# Reading a minibinder's interface with ferredoxin

A tyrosine in a loop marks this site on ferredoxin from *Burkholderia contaminans*, beside helices bearing polar, charged and hydrophobic side chains. A 93-residue minibinder meets it with its first and fourth helices. Structures and outcomes are all computed, and no experiment supports them.

Target: MSNMDNGLEIHVDPEKCLAYGNCVSIAPDVFDLPSGAKAVILLKREVAAHELEEMQEAVRSCPVRALTIRALESEA

Starting binder: SARLRRRRRILEILLPRIEEMVLSMSDEEVERKIRKIERYFKRGRYVPRFEELIEMVREMGLPVDEEDAKLTYKNFRNVLRSELRRRREARRQ

Predicted starting complex, target first:
């Protein structure tokens, strides 16, 4: 029922990102590309279960694979 | 969703063509194209010349709507900006 122990997060590698904005096109509520920015920025880091498909498509959209989805380790 | 997957596929197909076009442009052409795209977004219109690339995607069987086209133009502008930045950094040595 609860996903408290296995939260997910999204990460952007600013050294790989070319600032093309494919991920912004897929998930504009999560990614943004301000004018003049060298890399996309995150508007939020946690990935809710209902957002997972959208984040997977955003990850796949990146031509240089600057995006990763990571499971948070649970140690509680 | 089918919509998100379609949008990703459109971007995947068009990105190499966008990169090829941008690499062939001079700095002045890049700057001019950026301004032209931004002006058309303010007015809510798209440059007709890019329509050939959109039609190519349609011929491959992917439906392309107006929002997909707008996003594609935004990505085009972003590639132009990225390439111009890269060129300027390379010349600074």
């Amino acid at each position: 029922m609860s996903n408290m122990d296995n939260g997910l997060e999204i990460h952007v590698d600013p050294e790989k990102c070319l600032a093309y904005g494919n991920c912004v096109s897929i998930a504009p509520d999560v990614f943004d590309l301000p004018s003049g920015a060298k890399a996309v920025i995150l508007l939020k880091r946690e990935v809710a279960a209902h957002e997972l498909e959208e984040m997977q498509e955003a990850v796949r959209s990146c031509p240089v694979r600057a995006l990763t989805i990571r499971a948070l380790e649970s140690e509680a | 969703s089918a919509r998100l997957r379609r949008r990703r596929r459109i971007l995947e197909i068009l990105l190499p063509r966008i990169e090829e076009m941008v690499l062939s442009m001079s700095d002045e052409e890049v700057e001019r194209k950026i301004r032209k795209i931004e002006r058309y977004f303010k007015r809510g219109r798209y440059v007709p010349r890019f329509e050939e690339l959109i039609e190519m995607v349609r011929e491959m069987g992917l439906p392309v709507d107006e929002e997909d086209a707008k996003l594609t133009y935004k990505n085009f502008r972003n590639v132009l900006r990225s390439e111009l930045r890269r060129r300027r950094e390379a010349r600074r040595q």

Each variant makes one swap in the binder and is compared with the reference, the best design up to that point.

## Glutamate 83 to leucine

Q: How does leucine fare at position 83, in helix 4?

A: The variant is a better predicted binder and becomes the reference. Glu83 has no lasting target contact, whereas leucine grazes target Tyr20, and binder Arg86 now meets target Leu18. A hydrophobic side chain probably suits the aromatic ring's surroundings better than an acid.

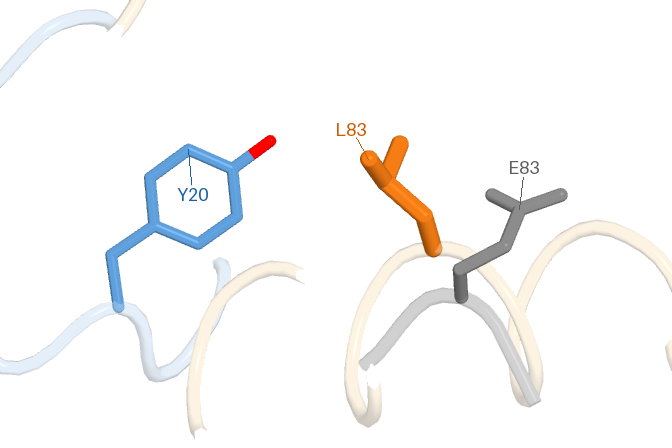
Glutamate 83 to leucine near target Tyr20, with the old side chain gray, the new one orange and target residues blue. Throughout, dashed lines are the polar contacts of just the one model drawn; only those that persist from model to model count as bonds in the text.

## Asparagine 78 to glutamine

Q: What follows from lengthening this helix 4 amide?

A: The variant ranks far worse. Asn78 hydrogen-bonds to the target's Tyr20 backbone and rests against Tyr20 and Leu33. With glutamine, no reliable binding arrangement emerges, suggesting little room for extra length.

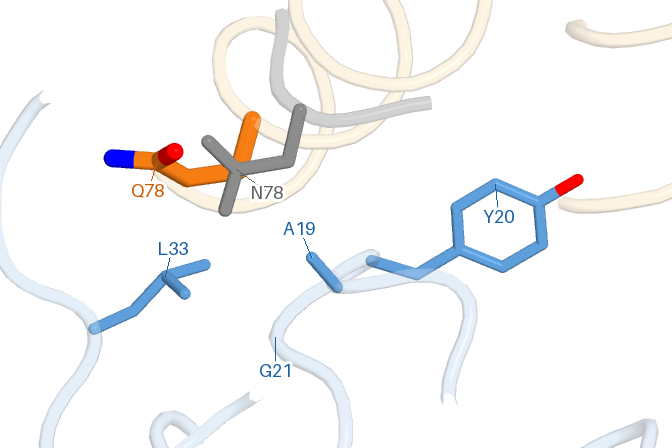
Asparagine 78 to glutamine, with target Ala19, Tyr20, Gly21 and Leu33.

## Leucine 11 to phenylalanine

Q: What does an aromatic ring do here in helix 1?

A: It is predicted to bind worse. Leu11 lies against target Asn22 and Ile26, while phenylalanine keeps only Asn22. Binder Arg7 also loses target Ser25 and Ile26, and binder Asn75 loses its hydrogen bond to the target's Tyr20 backbone. The rigid ring may crowd its neighbors.

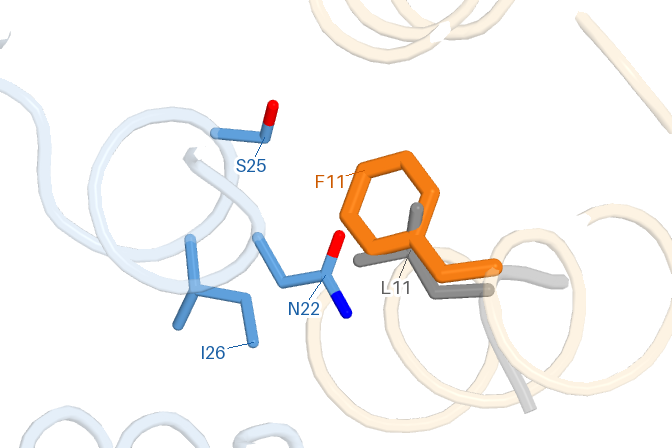
Leucine 11 to phenylalanine, with target Asn22, Ser25 and Ile26.

## Glutamate 89 to methionine

Q: What happens with methionine near the end of helix 4?

A: The swap is predicted to be tolerated, ranking about level, and is not kept. Glu89 forms a salt bridge with target Lys38, while methionine finds no regular partner. That peripheral bridge appears dispensable.

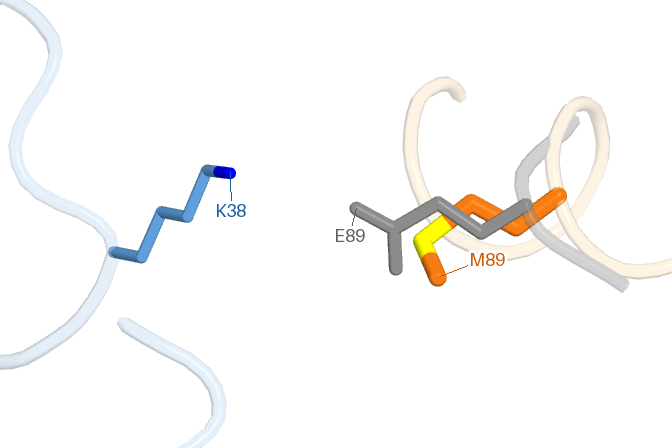
Glutamate 89 to methionine, with target Lys38.

## Glutamate 19 to methionine

Q: How does the same swap fare in helix 1?

A: It is predicted to be severely damaging. Glu19 lies against target Tyr20 and hydrogen-bonds to it, and the variant cannot be placed with confidence. Methionine offers similar length but no carboxylate, so the polar tip may matter.

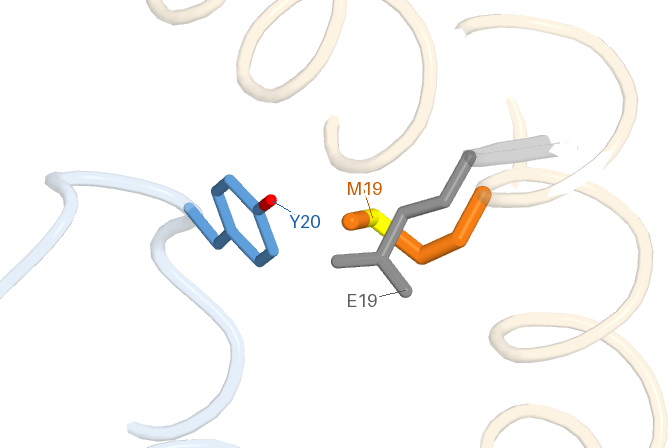
Glutamate 19 to methionine near target Tyr20, with the variant laid onto the earlier pose.

## Arginine 8 to methionine

Q: What is the effect of methionine at this helix 1 position?

A: It is predicted to destabilize the complex greatly. Arg8 forms a salt bridge with target Glu57 and lies along Glu57, Arg60 and Ser61. Methionine removes possible repulsion from Arg60 but cannot form the bridge, and its docking is uncertain.

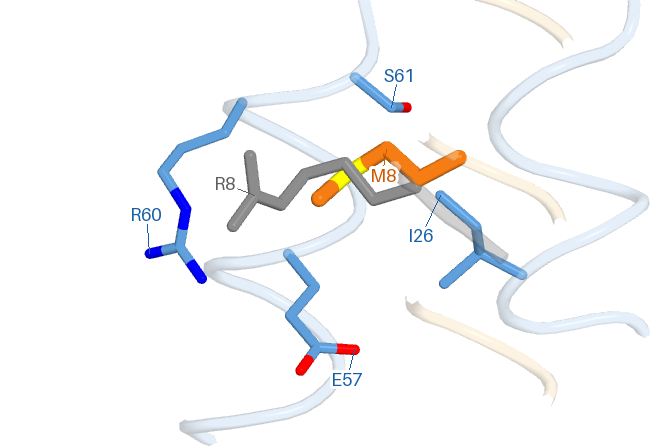
Arginine 8 to methionine, with target Ile26, Glu57, Arg60 and Ser61.

## Arginine 8 to asparagine

Q: How does a short polar side chain fare there?

A: This variant is a far poorer predicted binder, again without a dependable pose. Neither a long hydrophobic chain nor a short amide replaces arginine, which suggests a need for positive charge that reaches target Glu57.

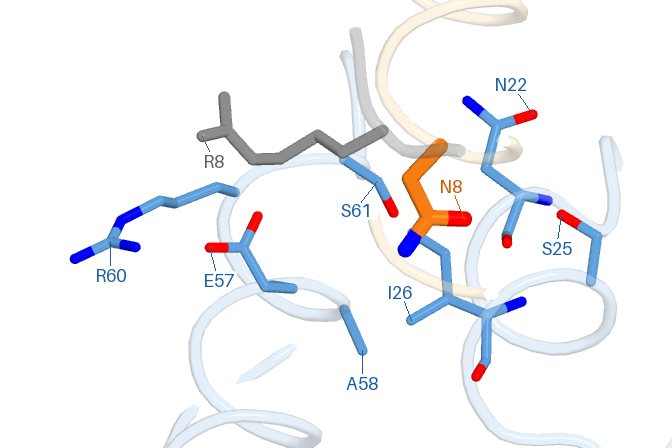
Arginine 8 to asparagine laid onto the earlier pose, with target residues including Glu57, Arg60 and Ser61.

## Leucine 71 to tyrosine

Q: What does tyrosine do at this helix 4 position?

A: The variant ranks much worse. Leu71 sits against target Ser25, and tyrosine leaves the binder's placement unresolved. A compact hydrophobic side chain may fit that surface more easily than a large, polar-tipped ring.

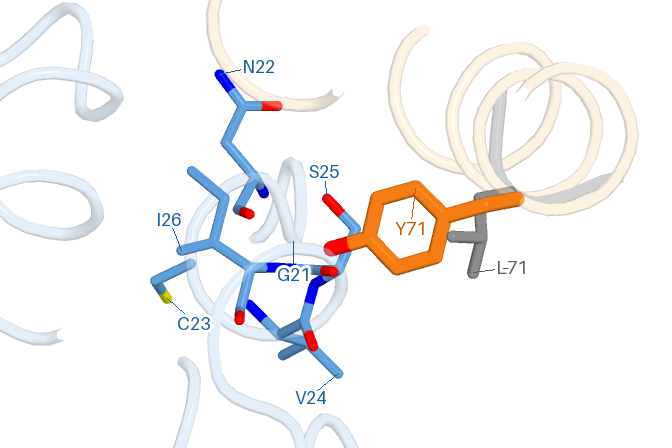
Leucine 71 to tyrosine laid onto the earlier pose, with target Gly21 through Ile26.

## Glutamate 52 to arginine

Q: What comes of reversing this charge in helix 3?

A: The swap is predicted to be advantageous, and the variant, which retains Leu83, becomes the reference. Neither side chain touches the target consistently, so direct contacts do not explain the gain. Elsewhere, binder Leu83 settles against target Tyr20, while binder Leu11 gains contact with target Ser25 and binder Leu71 forms a backbone hydrogen bond to it. Attraction to the net acidic target or a change within the binder could contribute.

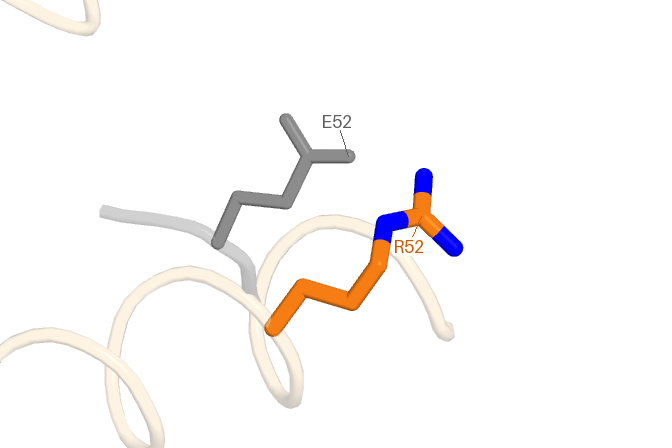
Glutamate 52 to arginine, with no target residue close enough to draw.

## Arginine 85 to aspartate

Q: How does an acid fare at position 85, in helix 4?

A: It is predicted to bind far worse. Arg85 rests against target Lys38. Aspartate might seem a natural partner for lysine, but it makes no lasting contact. The binder shifts, and its Ser1 loses a backbone hydrogen bond to target Glu53. Arginine's reach or charge may help maintain the pose.

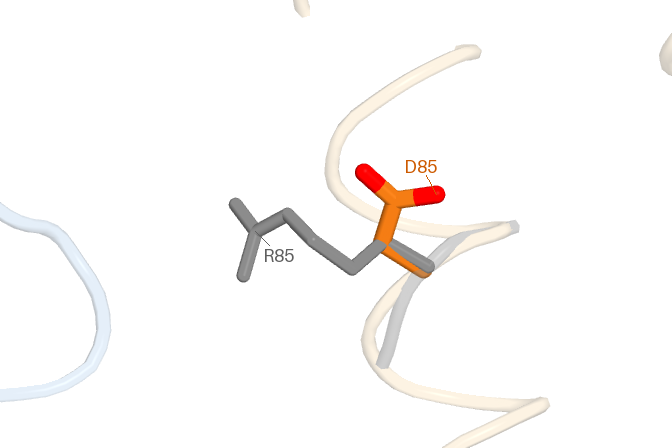
Arginine 85 to aspartate, with the old binder laid onto the new pose and no target residue close enough to draw.

## Leucine 53 to arginine

Q: What does arginine do at this helix 3 position?

A: The variant ranks far worse. Binder Leu53 has no regular target contact, yet replacing it leaves no trustworthy pose. The interface offers no explanation, though the leucine may support the binder's own fold.

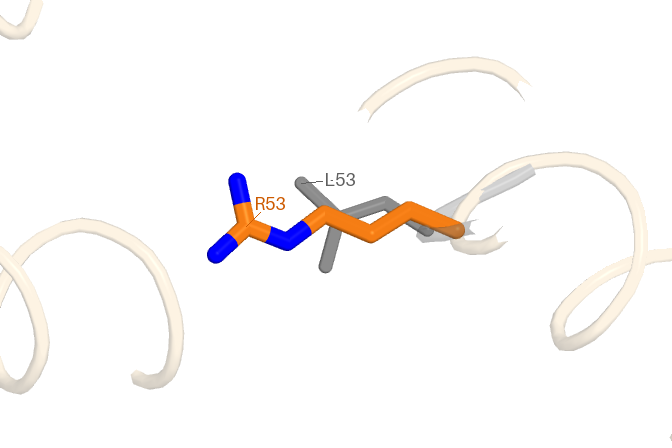
Leucine 53 to arginine laid onto the earlier pose, with no target residue close enough to draw.

## Arginine 81 to glutamate

Q: What follows from this charge reversal in helix 4?

A: It is predicted to destabilize the complex strongly. Arg81 only brushes target Ser35. In a shifted pose, glutamate meets target Pro14 and Glu15, putting like charges together, while binder Arg7 and Leu71 lose their hydrogen bonds with target Ser25. Arginine's positive charge may help orient the binder.

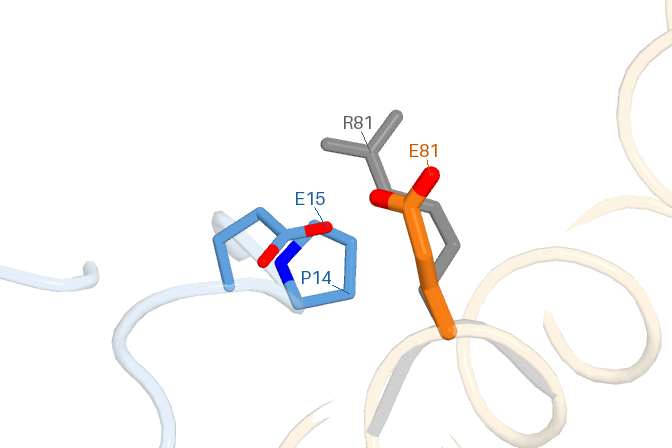
Arginine 81 to glutamate near target Pro14 and Glu15, with the old binder laid onto the new pose.

## Asparagine 78 to tryptophan

Q: How does an indole ring fare at position 78?

A: The variant is a much poorer predicted binder. In this reference Asn78 lies against target Leu33, and tryptophan yields no convincing pose. Together with the glutamine result, this points to a tight size limit.

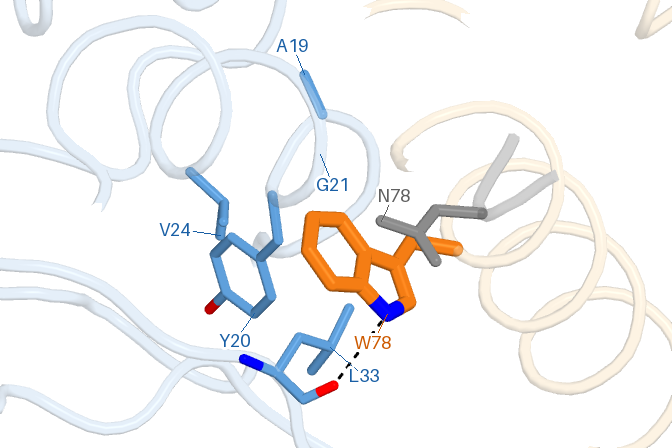
Asparagine 78 to tryptophan, with target Ala19, Tyr20, Gly21, Val24 and Leu33.

## Leucine 4 to phenylalanine

Q: What does phenylalanine do near the start of helix 1?

A: It is predicted to be highly damaging. Leu4 nestles against target Glu54 and Glu57, probably using their hydrocarbon stems. The variant's placement is uncertain, perhaps because a broad ring fits poorly there.

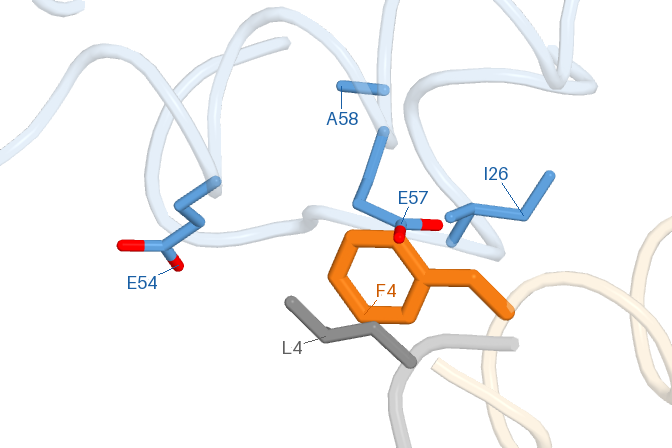
Leucine 4 to phenylalanine, with target Ile26, Glu54, Glu57 and Ala58.

## Arginine 81 to leucine

Q: How does a neutral side chain fare at position 81?

A: The variant ranks far worse and has no reliable pose. Arginine's light touch on target Ser35 hardly explains this. Since leucine and glutamate both do badly, losing the positive charge is a plausible shared cause.

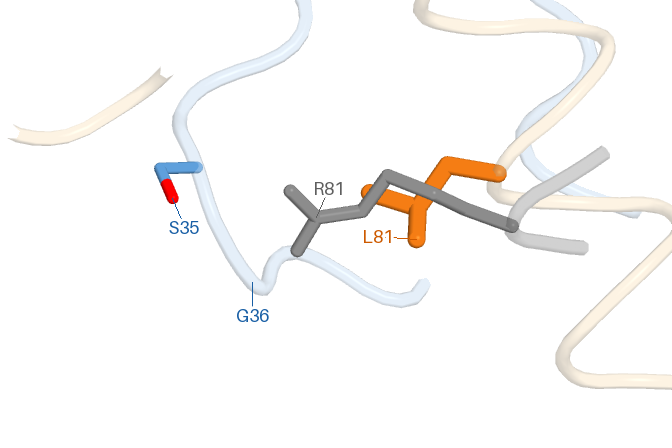
Arginine 81 to leucine laid onto the earlier pose, with target Ser35 and Gly36.

## Leucine 15 to serine

Q: What comes of shrinking this helix 1 side chain?

A: It is predicted to bind worse. Leu15 covers target Tyr20 and Pro63, whereas serine only skims Tyr20 and Asn22. Binder Leu83 also loses contact with that tyrosine. Binder Glu19 regains a hydrogen bond to it that the reference lacks, but this apparently cannot offset the lost hydrophobic cover.

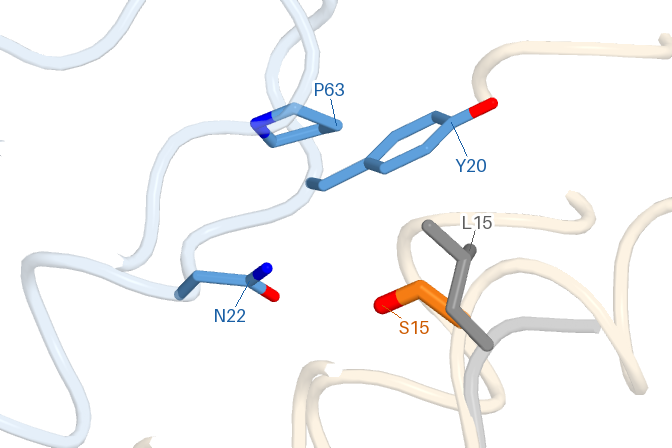
Leucine 15 to serine, with target Tyr20, Asn22 and Pro63.

## Leucine 71 to lysine

Q: What is the effect of lysine at position 71?

A: The variant ranks much worse. Leu71 now lies against target Ser25 and Pro28, with a backbone hydrogen bond to Ser25. Lysine, like tyrosine, leaves the docking in doubt. Both are longer and polar at the tip, so this patch seems to favor compact hydrophobic contact.

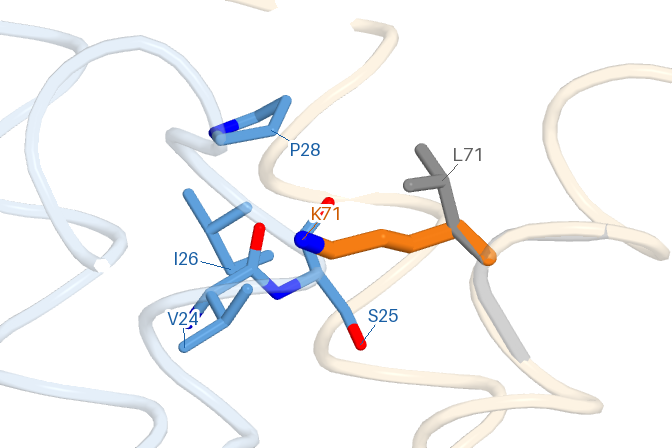
Leucine 71 to lysine laid onto the earlier pose, with target Val24, Ser25, Ile26 and Pro28.

## The resulting design

The best design carries glutamate 83 to leucine and glutamate 52 to arginine. It ranks far better than the start, with a confidently predicted interface.

Final binder: SARLRRRRRILEILLPRIEEMVLSMSDEEVERKIRKIERYFKRGRYVPRFERLIEMVREMGLPVDEEDAKLTYKNFRNVLRSLLRRRREARRQ

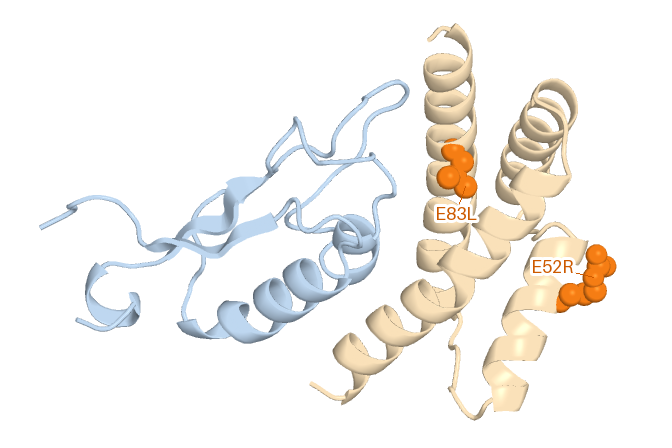
The final complex, with the target pale blue, the binder pale orange and side chains that differ from the start as orange spheres.

## What this target wants

The predictions favor hydrophobic cover around target Tyr20, supplied by binder Leu15, Val79 and Leu83. Polar groups surround it: binder Asn75 hydrogen-bonds to the target's Tyr20 backbone and Asn22, Ser82 to the target's Leu18 backbone, and Arg86 to Tyr20. Binder Glu19 is favored over methionine, although its contact with the tyrosine comes and goes.

Along the target's helices, the predictions favor binder Arg8 pairing with target Glu57, and leucines at binder positions 4, 11 and 71. Binder position 78, beside target Leu33, suits the small asparagine. Arginine is preferred at binder positions 52, 81 and 85, while position 89 tolerates losing its salt bridge.

The predictions disfavor aromatic rings at binder positions 4, 11, 71 and 78, a small polar residue at 15, and acids at 81 or 85. Added positive charge is no general remedy, since it ranks far worse in place of binder Leu53 or Leu71.